# A minibinder interface on Streptomyces Lsr2

A helical glutamate, offering both its charged side chain and its backbone to a partner, marks the site examined here on the Lsr2 protein of Streptomyces. The binder is a 63-residue miniprotein.

Target sequence: MPTYDPTTEARAVRELKRQRAKLSADKDAVTAARDALQEAIVRHLRERNAPPGEVSDHTPYDRNHVGVIARNAGVKPLRVKGQPAEVPVYDPEVVAAALAELDRLTTDFTKAEERESKTHIALQAAATQHYLDNHASAQTLADASEFDRNTIMRWGREARKKAAAGAS

Starting binder: MFFFFAYAQTRTVEDLEAAARRLEAEIEELRQAGDDLAYLLPRAQMYYRLYLRRYRKAKAKEQ

Computed backbone of the complex, before any changes:
């Protein structure tokens, strides 16, 4: 039966739990940033603060996606089949402020996604390395990292394959 | 490291082309990585389409 050093095992578990907590917080930050960006998109389209094409250009969303966001929030489109198109008169200062807000919120959102991606990759690498180094069982590492046990074992096999291919 | 740059304010043709080409390479790497990074693929593809769209708009303005 494999025996793990209690001090090494406890350190691995503590590290993975800390990293999982950080990943969970990063996921929450992505959700919050996405919601803030989408709320601002809806508000600026509802209030006719900027043209929808300009709104789209200052977010990660294409024009069709912006339209879906607006429709789901009950915002009336400018073009309705069988009706004359609404042609709002935009105030340049209002447009500039709306687009500046969207740029800031887009930056916040994309930075949050980047941070979450980096944290996920780091947690995966740490769980894999603890498995390869036999610091704890796959099940113990899975419990601490909240990854599936078989997934960690697969990562370990793939890492061994890469090491063998590169080291030969 | 996969590239998901914070939203860039610059829209030069050269910067947009470089961002799109880097994301194209990263998308291919994500396809090869299998299930463990699969959730990143739609995120990378969204940014790829964004940078391509903006590249095409910037290119059209140069002409």
């Amino acid at each position: 039966m494999p025996t793990y050093d209690p001090t090494t095992e406890a350190r691995a578990v503590r590290e993975l739990k800390r990293q999982r907590a950080k990943l969970s917080a990063d996921k929450d930050a992505v959700t919050a940033a996405r919601d803030a960006l989408q709320e601002a998109i809806v508000r600026h389209l509802r209030e006719r603060n900027a043209p929808p094409g300009e709104v789209s250009d200052h977010t990660p969303y294409d024009r069709n996606h912006v339209g879906v966001i607006a429709r789901n929030a009950g915002v009336k489109p400018l073009r309705v089949k069988g009706q004359p198109a609404e042609v709002p008169v935009y105030d340049p200062e209002v447009v500039a402020a709306a687009l500046a807000e969207l740029d800031r919120l887009t930056t916040d959102f994309t930075k949050a996604e980047e941070r979450e991606s980096k944290t996920h990759i780091a947690l995966q690498a740490a769980a894999t390395q603890h498995y390869l180094d036999n610091h704890a069982s796959a099940q113990t590492l899975a419990d601490a990292s909240e990854f599936d046990r078989n997934t960690i074992m697969r990562w370990g096999r793939e890492a061994r394959k890469k090491a063998a291919a590169g080291a030969s | 490291m996969f590239f998901f740059f914070a939203y860039a304010q610059t829209r030069t043709v050269e910067d947009l082309e470089a961002a799109a080409r880097r994301l194209e390479a990263e998308i291919e790497e994500l396809r090869q990585a299998g299930d463990d990074l699969a959730y990143l693929l739609p995120r990378a593809q969204m940014y790829y389409r964004l940078y391509l769209r903006r590249y095409r708009k910037a290119k059209a303005k140069e002409q």

All structures and effects on binding described here come from computation, and none has been measured. Each mutant is built on the current lead, the best design so far, and compared with it.

## The second helix and the N-terminal loop

The first mutation, Tyr39Pro, removes a ring on the binder's second helix that hydrogen-bonds to and rests against target His120. Predicted affinity is about the same. Proline makes no lasting contact, and binder Arg54 loses its bond to the backbone of target Asp57, suggesting that these interactions are dispensable at this stage. The starting design remains the current lead.

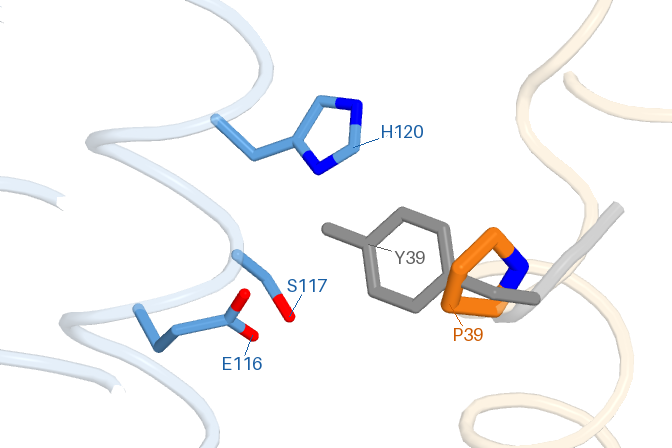
Tyr39Pro, with the old side chain in gray, the new one in orange, and target Glu116, Ser117 and His120 in blue. Throughout, dashed lines are the polar contacts of just the one model drawn; some don't hold up in repeat predictions, and the text doesn't count them.

In the binder's N-terminal loop, Ala6Glu replaces a residue that grazes target Thr110, Lys111 and Glu114. Computed binding holds level, and alanine stays. The glutamate only brushes Glu114, probably too lightly for its charge to matter.

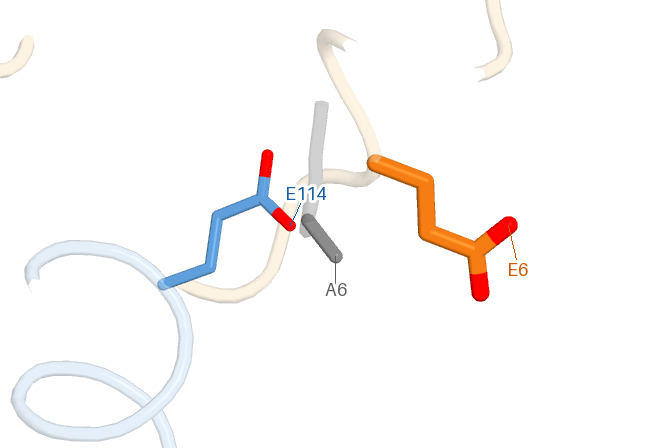
Ala6Glu beside target Glu114, with the old binder overlaid on the new pose.

Arg54Tyr and Lys57Asn together alter the helical residues that hold target Asp57, the arginine by a hydrogen bond to its backbone and the lysine by a salt bridge. The modelled interaction is essentially unchanged, and neither mutation is kept. Both new residues merely skim the target, while binder Arg53 gains a possibly compensating bond to the backbone of target Ser56.

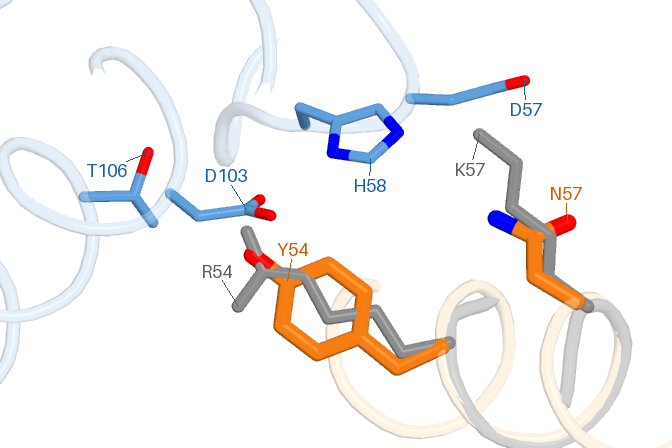
Arg54Tyr and Lys57Asn near target Asp57, His58, Asp103 and Thr106, with the old binder overlaid on the new pose.

Phe4Glu replaces a loop ring in slight contact with target Thr110, Glu114 and Ser117. The mutant ties with the current lead in silico and is set aside. The glutamate lies against Glu114, where repulsion between like charges may cancel the benefit of closer packing.

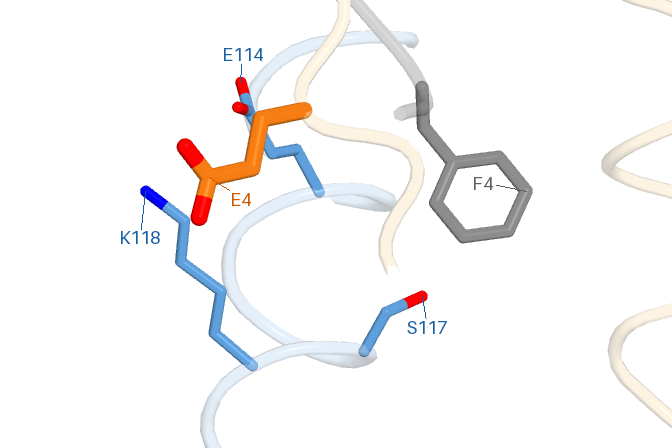
Phe4Glu with target Glu114, Ser117 and Lys118.

Tyr7Ala shortens a loop residue that loosely borders target Thr59, Thr106, Thr107 and Thr110. Predicted affinity is higher, and this mutant becomes the current lead. Alanine settles against Thr110. Elsewhere, binder Tyr47 reaches target Pro60, binder Arg53 bonds to the backbone of target Ser56, and binder Arg54 forms a salt bridge with target Asp103. Removing a poorly seated tyrosine may let the helix fit more closely.

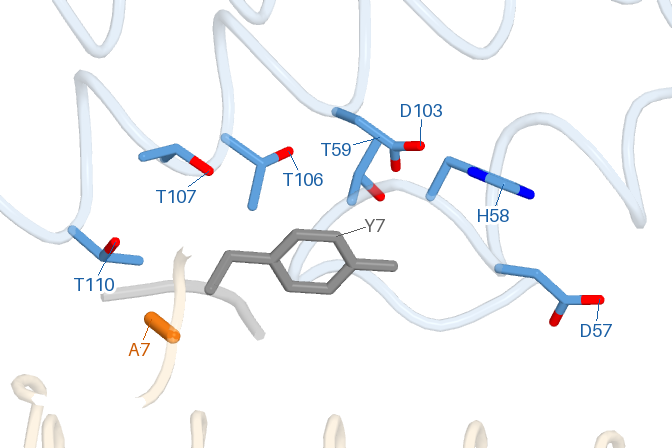
Tyr7Ala among target Thr59, Asp103, Thr106, Thr107 and Thr110.

## Between target Glu113 and the Pro60 loop

Arg43Tyr replaces a helical arginine that forms salt bridges with target Glu113 and Glu116, lies along Glu113, and hydrogen-bonds to that residue's backbone and to target Ser117. Computed binding goes down, so arginine is retained. The model cannot place the mutant reliably, but a neutral ring is presumably a poor substitute for a positive charge on this acidic patch.

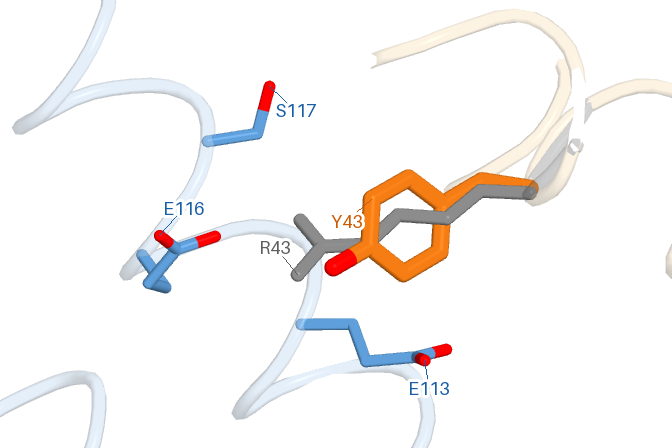
Arg43Tyr with target Glu113, Glu116 and Ser117.

The next mutant pairs Ala7Leu with Arg53His. The alanine sits against target Thr110, while the arginine bonds to the backbone of target Ser56, Thr59 and Tyr61 and makes a salt bridge with Asp57. The pair underperforms in silico and is dropped. Leucine finds no stable contact, histidine only hydrogen-bonds to Asp57, and binder Arg54 and Lys57 lose salt bridges to target Asp103 and Glu54. The thinner polar network is a plausible cause, although the mutations cannot be separated.

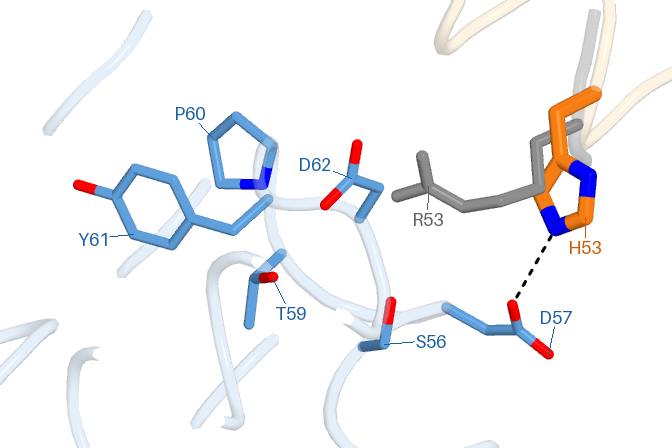
Arg53His beside target Ser56, Asp57, Thr59 and Tyr61.

Leu37Glu puts a charge in the loop before the second helix, where leucine leans on target Ile121. Predicted affinity hardly moves, and leucine stays. The binder shifts, leaving the glutamate at the fringe of target His120 and Trp155. Binder Gln9 now meets target Asp103 as binder Arg11 loses its salt bridge there and some helix contacts lapse. The contacts do not explain why this is tolerated.

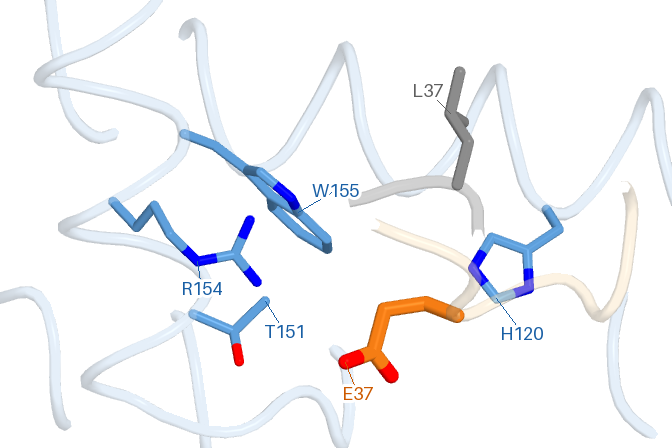
Leu37Glu near target His120, Thr151, Arg154 and Trp155, with the old binder overlaid on the new pose.

Leu50Ser exchanges a helical leucine lying against target Thr59 and Pro60 for a small polar residue. The modelled interaction gets stronger, and the mutation is carried forward. Serine still touches Pro60. Binder Phe3 now meets target Ile121, the backbone of binder Phe5 bonds to target Glu114, and binder Tyr39 bonds to target Glu116, while binder Arg53 and Arg54 give up some polar contacts. The smaller side chain may let the binder settle toward the target helix.

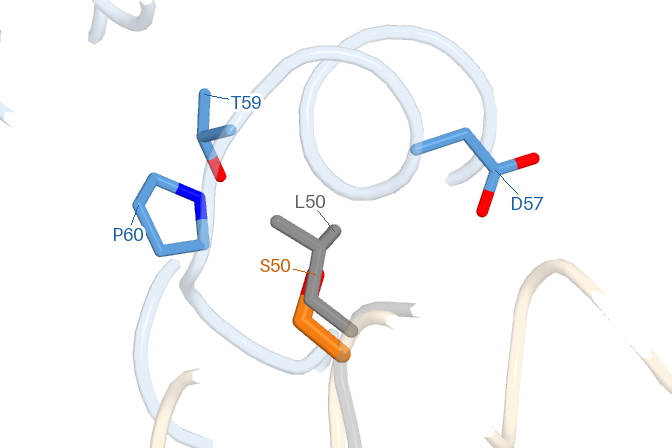
Leu50Ser with target Asp57, Thr59 and Pro60.

## The loop facing target Trp155 and the adjoining helix

Ala7Phe is next combined with Asp36Glu. In the current lead the alanine has no persistent contact, whereas the loop aspartate forms a salt bridge with target Arg154, bonds to and rests on Trp155, and lies near the like-charged Glu158. Predicted affinity is lower, and the pair is discarded. Phenylalanine covers target Thr59, Thr106 and Thr110, but the glutamate moves to target Gln124, and the contacts just gained by binder Phe3 and Phe5 disappear. These losses may outweigh the new packing, though neither mutation can be blamed alone.

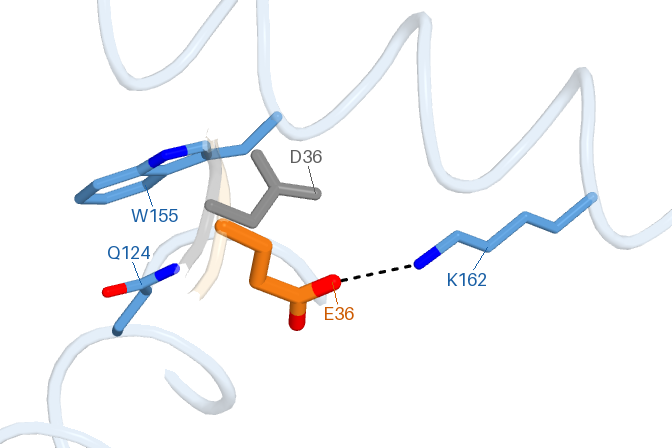
Asp36Glu with target Gln124, Trp155 and Lys162.

Phe5Leu, Asp36Asn and Arg43Trp change that same aspartate, the arginine facing target Glu113 and Glu116, and a loop phenylalanine spread over target Glu113, Glu114 and Ser117. By the model, this mutant is far less likely to bind, and it is rejected. No dependable pose emerges. Loss of the arginine's charge is a likely contributor, given Arg43Tyr, but the other mutations may add to it.

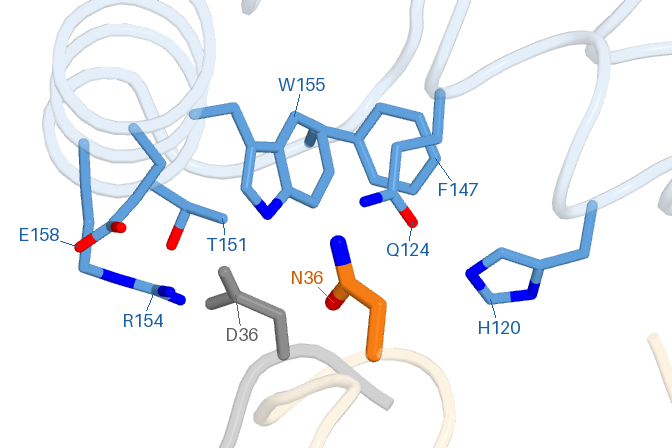
Asp36Asn near target His120, Arg154, Trp155 and Glu158.

Asp36Val and Arg43Ser revisit those charged positions alongside Met46Leu, at a helical methionine touching target Pro60 and Tyr61. Computed binding falls sharply, so the current lead stands. Leucine preserves the methionine's contacts, valine retains only packing with target Trp155, and serine only a hydrogen bond to target Glu113. The vanished salt bridges offer the simplest explanation.

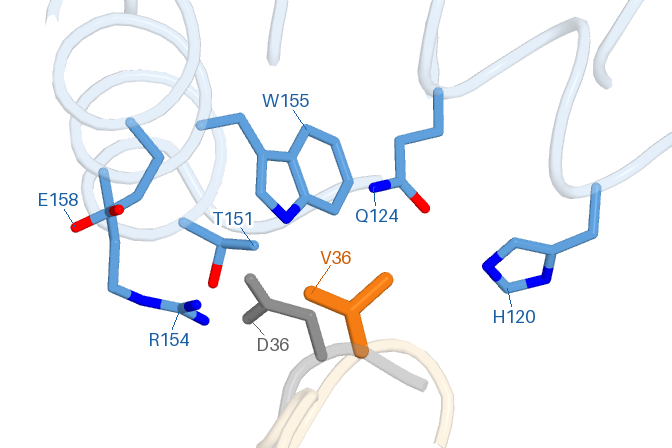
Asp36Val near target Gln124, Arg154, Trp155 and Glu158.

## The binder's loops and first helix

Phe5Ala, Ala7Phe and Ala38Ser are introduced together. Of the old loop residues, only the phenylalanine steadily engages the target, along Glu113, Glu114 and Ser117. The mutant outperforms the current lead in silico and replaces it. Binder Ala5 bonds through its backbone to target Thr110 and Glu114, binder Phe7 lies on target Pro60 and Thr110, and binder Phe2 spreads across target Glu114, Ser117 and Ile121. The N-terminal loop appears better seated as a whole, which may outweigh the salt bridge lost between binder Asp36 and target Arg154.

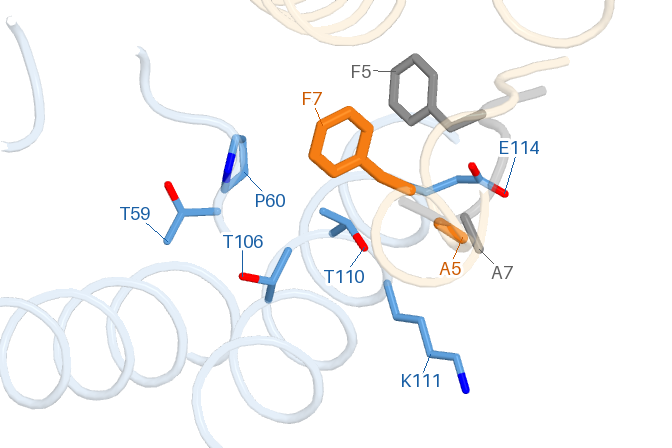
Phe5Ala and Ala7Phe with target Pro60, Thr110, Lys111 and Glu114, the old binder being overlaid on the new pose.

Asp36Glu is then made alone, at an aspartate that now lacks a stable target partner. The modelled interaction is about as strong as before, and aspartate stays. Glutamate reaches target Trp155 to no evident benefit. Since Phe7 is present, the earlier penalty for this pairing seems to depend on the surrounding sequence.

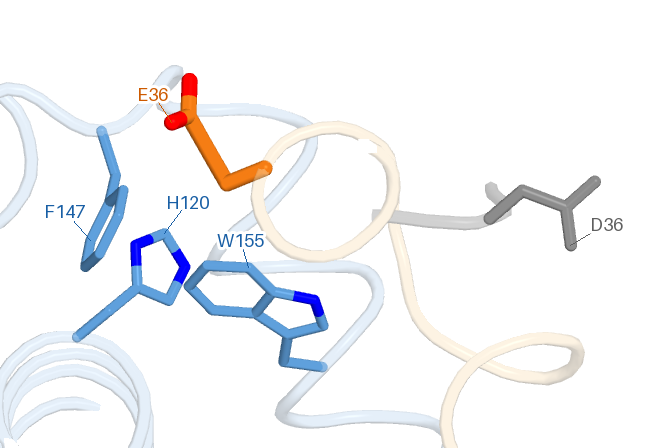
Asp36Glu near target His120, Phe147 and Trp155, with the old binder overlaid on the new pose.

Arg22Glu reverses a charge on the binder's first helix, at a position with no regular target contact. Predicted affinity drops, and the mutation is not kept. Glutamate also stays clear of the target, yet binder Tyr39 and Met46 lose their packing with target Glu116 and Pro60, respectively. The effect is presumably indirect, through the binder's fold or its overall charge.

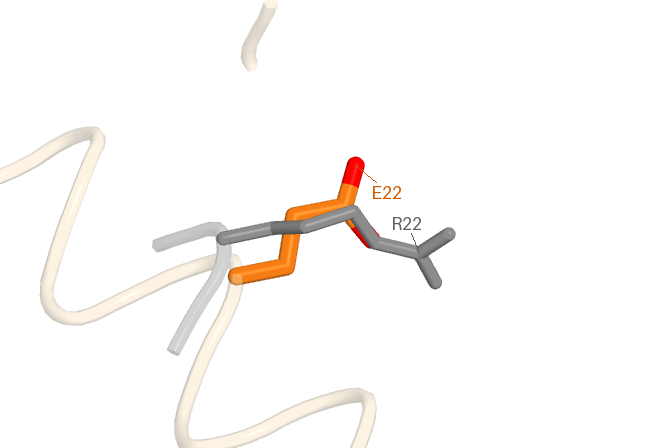
Arg22Glu, with no target residue close enough to be drawn.

Ala6Pro and Leu37His alter loop residues that only graze target Thr110 and Gln124, respectively. Computed binding goes up, and both are adopted. Proline just brushes target Glu114 and histidine has no settled contact, but binder Met1, Phe4 and Phe7 gain packing with target Lys118, Thr110 and Thr59, in that order. Proline may stiffen the loop in a useful shape, although its share cannot be separated from the histidine's.

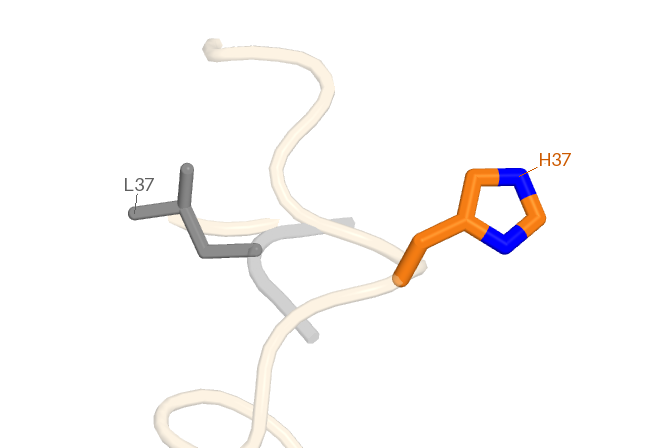
Leu37His, with the old binder overlaid on the new pose and no target residue close enough to be drawn.

## The interface as a whole

The best design carries Phe5Ala, Ala6Pro, Tyr7Phe, Leu37His, Ala38Ser and Leu50Ser. Its predicted affinity is far higher than the starting design's, and its interface is modelled with confidence.

Final binder: MFFFAPFAQTRTVEDLEAAARRLEAEIEELRQAGDDHSYLLPRAQMYYRSYLRRYRKAKAKEQ

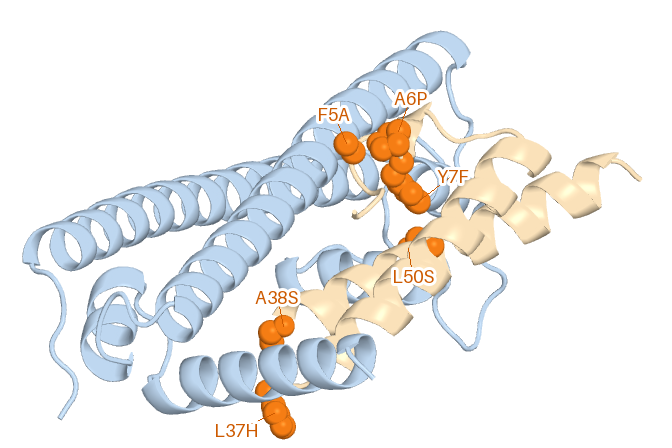
The final complex, with the target in pale blue, the binder in pale orange and side chains that differ from the start as orange spheres.

The predictions favor, above all, arginine at binder position 43, matched to target Glu113, Glu116 and Ser117. Around it, aromatic and nonpolar side chains cover the surface, with binder Tyr39 and Leu40 at target His120, and binder Met46 and Tyr47 at target Pro60. A small serine is preferred to leucine at binder position 50, beside an Arg53 that can bond to the target loop's backbone. The favored N-terminal loop combines alanine at position 5 and proline at 6 with phenylalanines at 2, 4 and 7, so that its backbone bonds to target Thr110 and Glu114 while the rings pack alongside.

The model argues against replacing binder Arg43, reversing the charge at Arg22, or combining Ala7Leu with Arg53His. Glutamates introduced singly into the binder's loops bring no predicted gain on this largely acidic site.